The target is the uncharacterized protein MJ1618 from Methanocaldococcus jannaschii.

Target sequence: MITMKIIKTEYDKIKPYITKDGSIIRELLHPNIYKGVKQSLAEAIVPVGSKTLLHKHYTSEEIYYILEGRGLMTLDNEKFEVKKGDTIYIPPKTPHKIENIGNVPLKILCCSYPPYSHEDTEILE

Starting minibinder: MVERLEVKKRKRNYAEVIVEFEGERYRVFMQEKEIEKFMKEKGVSDEEALKRVSEEHIKTYGGQLV

Predicted structure:
Amino acid sequence: MITMKIIKTEYDKIKPYITKDGSIIRELLHPNIYKGVKQSLAEAIVPVGSKTLLHKHYTSEEIYYILEGRGLMTLDNEKFEVKKGDTIYIPPKTPHKIENIGNVPLKILCCSYPPYSHEDTEILE
Amino acid sequence: MVERLEVKKRKRNYAEVIVEFEGERYRVFMQEKEIEKFMKEKGVSDEEALKRVSEEHIKTYGGQLV
């Protein structure tokens, strides 16, 4: 009987960093550390009064799931509000940004396939 | 404290640098507006601002090891 290798990360042991778009990122699961995974999962935090820079990914699609807060999403030529529990699909090559319009940190779960990379990400503004 | 700063990219709205801090190498992304603000408020050169702002990012957020 072959036992499956368990891959679990712990939030408090993951160090955050500021990424290209200006958001605070924790890479919760990424193939750079756990080879073989085909997606990446990160938490992005946009502080009160802040926003990301407009950007796109050449190859990756993304799913945003809003964990906390309220945001104003720009996706291609559309703007719309998002709140806790909302899910947004971002196709490859699609310009997007998000602004915190609430009074608490905007926390977003970001799933990317193929996995997020800085080289796949272009800042547009 | 930050040493061996290398500018990898300098764009209109963000900069990417590689620095050495406390024996480790870090990749740090910074907004150009925060660099400009630091230069004006502290009266320092662009290079000094890059070093000081990147150090604050590492201390505040832990940074991205490379």

All structures and outcomes here come from computer prediction, not from laboratory measurement.

Does p.Arg27Met/p.Phe29Tyr/p.His57Arg strengthen the binder's hold on the target?

Prediction: No, modelled binding gets far weaker. In the starting binder, Arg27 hydrogen-bonds to target His118, its strand neighbour Phe29 lies against target Ile18, Thr19, Lys20 and His118, and helical His57 meets target Ile18. The variant has no reliable placement, and no single substitution can be blamed. The starting design remains the parent, the base for further changes.

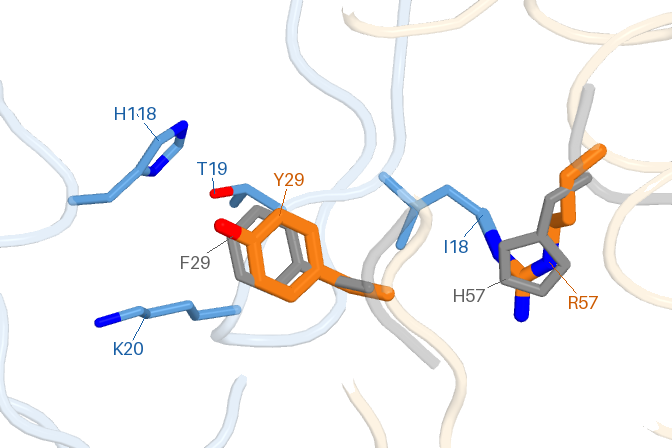
Binder p.Phe29Tyr/p.His57Arg, with old side chains gray, new ones orange, and target Ile18, Thr19, Lys20 and His118 blue. Each close-up shows one of several predicted models, with close polar atoms joined by dashes; some don't hold up in repeat predictions, and the text doesn't count them.

Does p.Tyr14Trp/p.His57Arg/p.Gln64Leu help or hurt?

Prediction: It hurts computed binding. The parent's strand residue Tyr14 rests on target Lys20 and Ile123, while its loop residue Gln64 touches target Tyr17 and hydrogen-bonds to His118. Leucine's side chain cannot make that bond, and tryptophan and arginine need more room, but the variant's position is too uncertain to confirm either explanation.

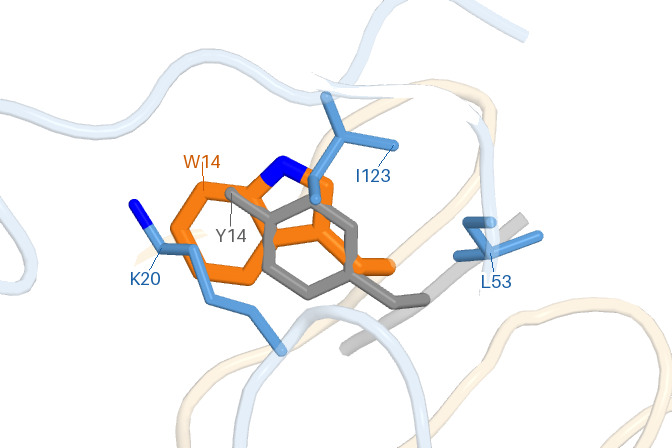
Binder p.Tyr14Trp beside target Lys20, Leu53 and Ile123.

Does p.Phe29Gln/p.Gln31Met raise binding?

Prediction: It doesn't; it lowers predicted binding sharply. The binder gives up the Phe29 ring and changes Gln31, which sits on the same strand against target Leu53. No dependable complex emerges, possibly because a flexible amide cannot replace broad aromatic packing.

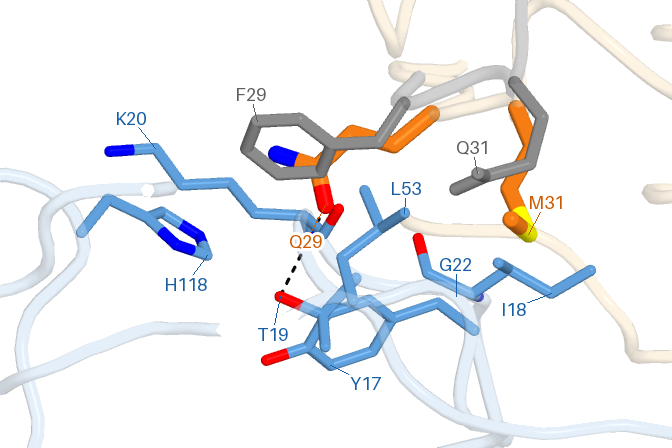
Binder p.Phe29Gln/p.Gln31Met among target Ile18, Thr19, Lys20, Leu53 and His118.

Does p.Gln31Arg/p.Glu56Tyr strengthen the binder's grip?

Prediction: Yes, it strengthens modelled binding. Binder Arg31 keeps the contact with target Leu53 and adds hydrogen bonds to the backbone of target Asp21 and Lys51. Binder Gly63 also gains a backbone-to-backbone hydrogen bond with target Pro16. Binder position 56, on a helix, has no lasting target contact before or after, so the likelier contributor is arginine, whose long side chain can donate hydrogen bonds to backbone carbonyls. This variant becomes the parent.

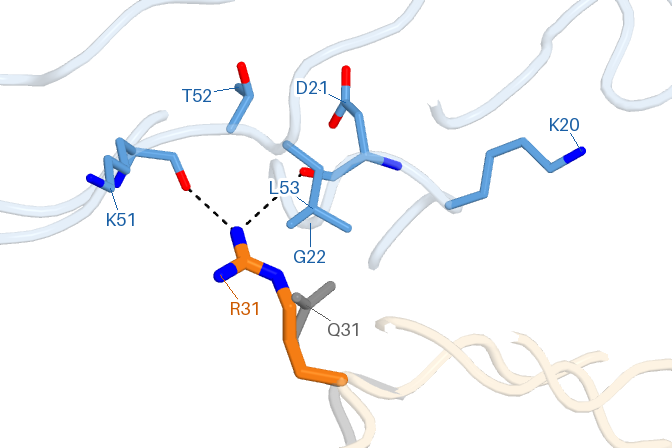
Binder p.Gln31Arg with target Asp21, Lys51 and Leu53.

Does p.Arg31Pro/p.His57Tyr/p.Gln64His help or hurt?

Prediction: It hurts expected binding badly. Proline cannot reproduce the hydrogen bonds of binder Arg31 and tends to distort strands. The other substitutions alter the side chains facing target Ile18, Tyr17 and His118. Without a trustworthy bound structure, the cause stays open.

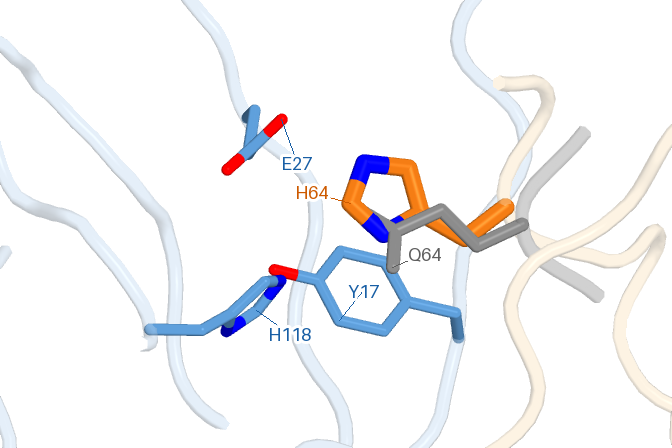
Binder p.Gln64His near target Tyr17, Glu27 and His118.

Does p.Arg31Gln/p.His57Gln raise binding?

Prediction: It probably lowers computed binding instead. Binder Gln31 still touches target Leu53, and binder Gln57 meets target Ile18 as histidine did. However, the hydrogen bonds to target Asp21 and Lys51 disappear, along with the one from binder Gly63 to target Pro16. Glutamine may be too short to stand in for arginine.

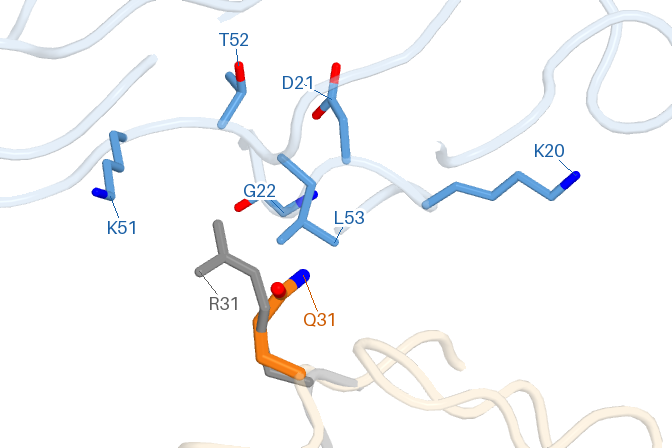
Binder p.Arg31Gln alongside target Asp21, Lys51 and Leu53.

Does p.Arg4Lys/p.His57Gln/p.Gln64Glu strengthen the hold on the target?

Prediction: Yes, predicted binding strengthens. Binder Glu64 keeps the contact with target Tyr17 and the hydrogen bond to His118, and now also nestles against that histidine. A carboxylate may suit this partner better than an amide, though the substitution is not tested alone. Binder Gln57 still meets target Ile18, and binder loop position 4 has no persistent contact either way. All three substitutions pass into the new parent.

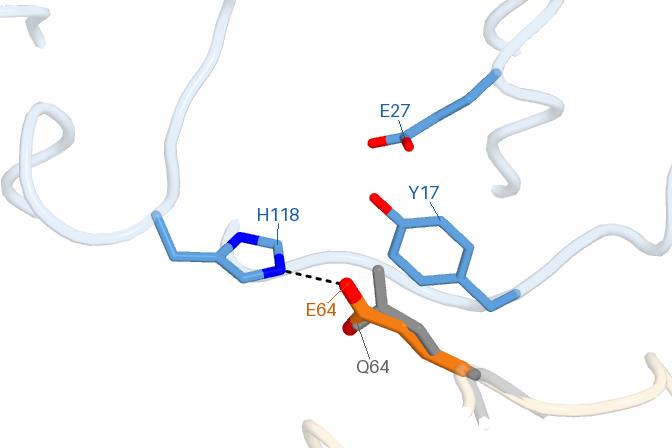
Binder p.Gln64Glu with target Tyr17, Glu27 and His118.

Does p.Arg31Glu/p.Gly63Val help or hurt?

Prediction: It hurts modelled binding severely. Glutamate's side chain cannot donate the hydrogen bonds that binder Arg31 makes, and valine may strain the loop where binder Gly63 bonds to target Pro16. Both ideas are inferences, as the variant cannot be placed with confidence.

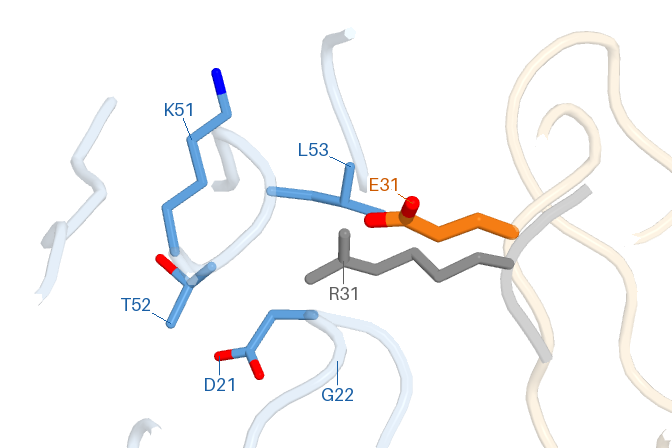
Binder p.Arg31Glu beside target Asp21, Lys51 and Leu53.

Does p.Tyr14Met/p.Phe29Tyr/p.Gly62Asp raise binding?

Prediction: It doesn't; expected binding falls steeply. The binder loses the Tyr14 ring, gains a hydroxyl at position 29, and puts a charge where its loop residue Gly62 only grazes target Lys15 and Pro16. No convincing complex results. Tyr29 again appears in a much poorer variant, hinting that the hydroxyl fits badly, but other substitutions accompany it both times.

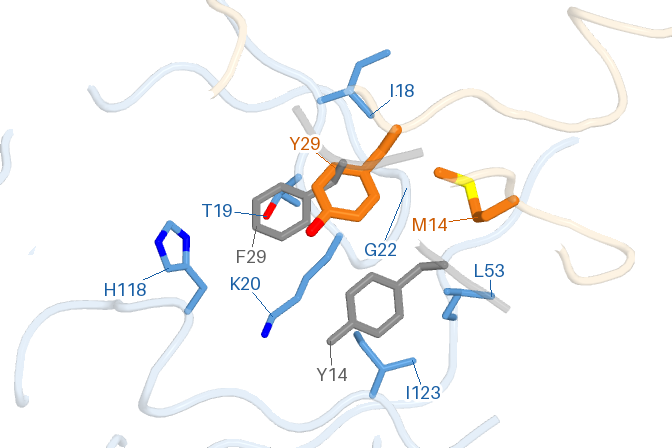
Binder p.Tyr14Met/p.Phe29Tyr among target Thr19, Lys20, His118 and Ile123.

Does p.Arg12Lys/p.Glu32Ala/p.Arg52Leu strengthen the binder's hold?

Prediction: Yes, computed binding is stronger. The parent's loop residue Arg12 only brushes target Glu125, and its lysine replacement makes no stable contact. Binder positions 32 and 52, both helical, lack steady target contacts before and after. The contacts therefore do not explain the gain. This variant is the new parent.

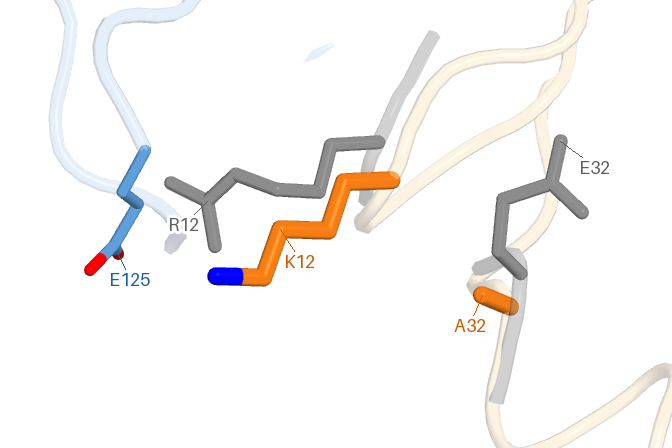
Binder p.Arg12Lys/p.Glu32Ala, shown with target Glu125.

Does p.Arg27Leu/p.Arg31Tyr/p.Tyr61Met help or hurt?

Prediction: It hurts predicted binding greatly. In the parent, Arg27 leans on target His118, Arg31 bonds to the target backbone, and helical Tyr61 covers target Pro16, Ile18 and Ile24, a nonpolar patch suited to a ring. Replacing all three leaves no credible binding position and no way to apportion the loss.

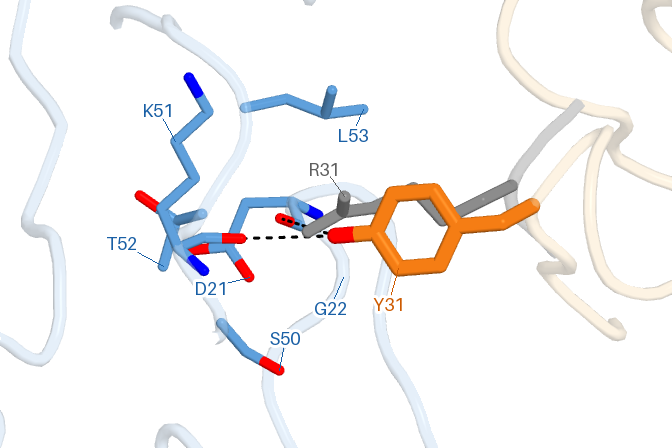
Binder p.Arg31Tyr near target Asp21, Lys51 and Leu53.

Does p.Arg31Asn/p.Glu64Leu raise binding?

Prediction: It doesn't; modelled binding is far lower. Binder Asn31 loses the bonds to target Asp21 and Lys51 and scarcely reaches Leu53. Binder Leu64 still lies against target Tyr17 and His118, but without the hydrogen bond. Binder Tyr14 also parts from target Lys20, and binder Gly63 loses its bond to target Pro16. A new salt bridge between binder Arg27 and target Glu119 apparently cannot compensate.

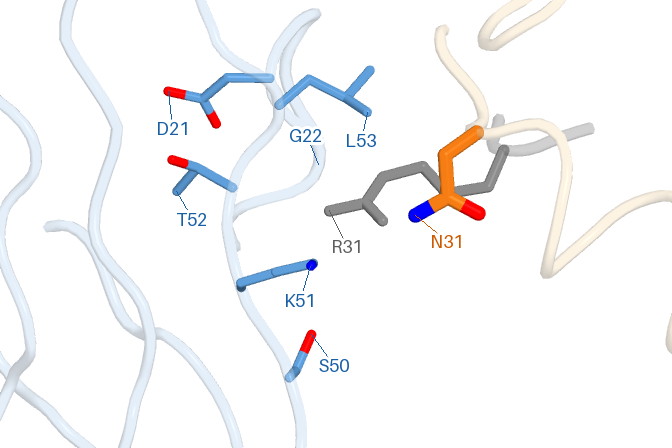
Binder p.Arg31Asn with target Asp21, Lys51 and Leu53.

Does p.Arg27Gln/p.Phe29Asn strengthen the grip on the target?

Prediction: No, expected binding gets much weaker. Both parent residues touch target His118, and the Phe29 ring also spans target Thr19 and Lys20. The smaller amides yield no reliable complex. As with the earlier glutamine at binder position 29, lost aromatic packing is a plausible cause.

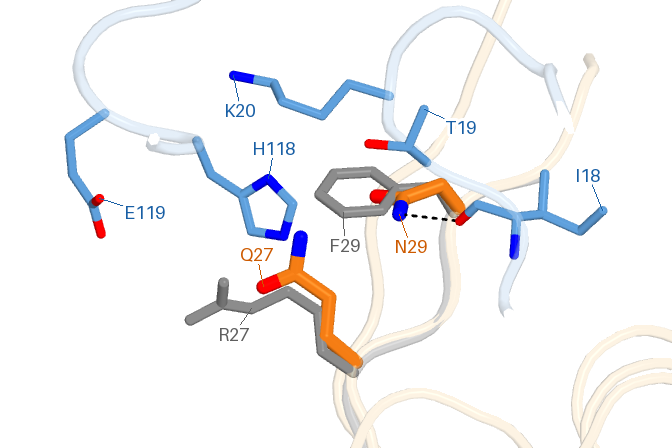
Binder p.Arg27Gln/p.Phe29Asn beside target Thr19, Lys20, His118 and Glu119.

Does p.Arg31Gln/p.Glu64Gln help or hurt?

Prediction: It hurts computed binding. Binder Gln31 settles against target Gly22, giving up Asp21, Lys51 and Leu53. Binder Gln64 still touches target Tyr17 and hydrogen-bonds to His118, but no longer packs against the histidine. Binder Tyr14 leaves target Lys20, and the bond from binder Gly63 to target Pro16 breaks. Both substitutions restore starting residues, which supports the value of Arg31 and Glu64 as a pair.

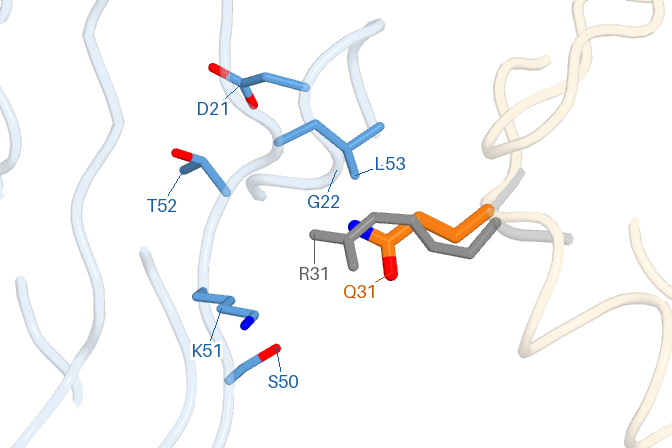
Binder p.Arg31Gln among target Asp21, Gly22, Lys51 and Leu53.

Does p.Asn13Gly/p.Tyr26Trp/p.Arg31Pro raise binding?

Prediction: It doesn't; predicted binding drops a long way. The binder's loop residue Asn13 rests on target Glu125 and bonds to its backbone, whereas glycine offers only a backbone-to-backbone bond. Binder strand position 26 has no steady target contact with either ring. Binder Pro31 merely skims target Gly22, and binder Glu64 stops packing against target His118. Losing arginine's hydrogen bonds likely contributes.

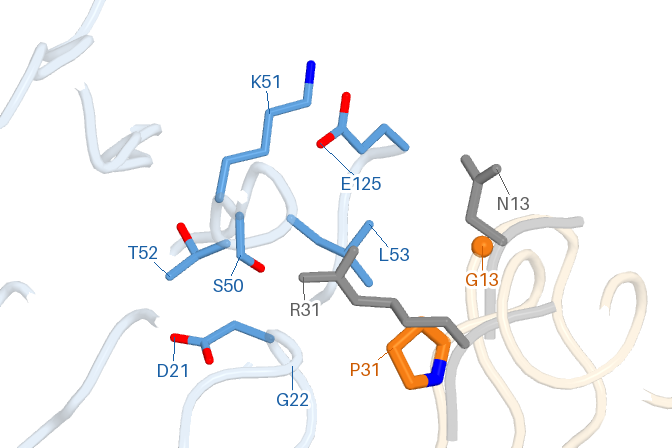
Binder p.Asn13Gly/p.Arg31Pro with target Asp21, Gly22, Leu53 and Glu125.

Which design comes out best?

It is the parent carrying p.Arg4Lys/p.Arg12Lys/p.Gln31Arg/p.Glu32Ala/p.Arg52Leu/p.Glu56Tyr/p.His57Gln/p.Gln64Glu. It is predicted to bind far better than the starting design, with moderate confidence in the modelled interface.

Final sequence: MVEKLEVKKRKKNYAEVIVEFEGERYRVFMRAKEIEKFMKEKGVSDEEALKLVSEYQIKTYGGELV

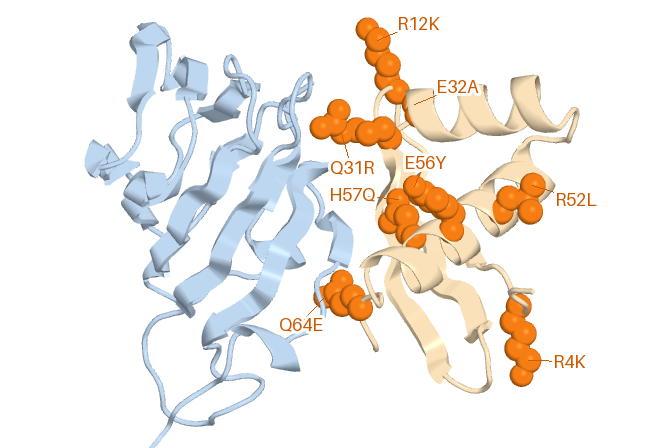
The final complex, with the target pale blue, the binder pale orange, and side chains that differ from the start as orange spheres.

What does this target want from a binder?

The predictions favor arginine at binder position 31, a long hydrogen-bond donor that reaches the backbone of target Asp21 and Lys51 while lying on Leu53. They also favor glutamate at binder position 64, facing target Tyr17 and His118, next to a glycine whose backbone bonds to target Pro16.

Aromatic binder residues supply much of the packing: Phe29 on target Thr19, Lys20 and His118; Tyr14 on target Lys20, Leu53 and Ile123; and Tyr61 on target Pro16, Ile18 and Ile24. Binder Asn13, Arg27 and Gln57 add contacts with target Glu125, His118 and Ile18, respectively.

The predictions discourage replacing binder Arg31, making position 29 more polar, or putting leucine at position 64. Because every variant combines substitutions, these preferences remain inferences about the individual positions.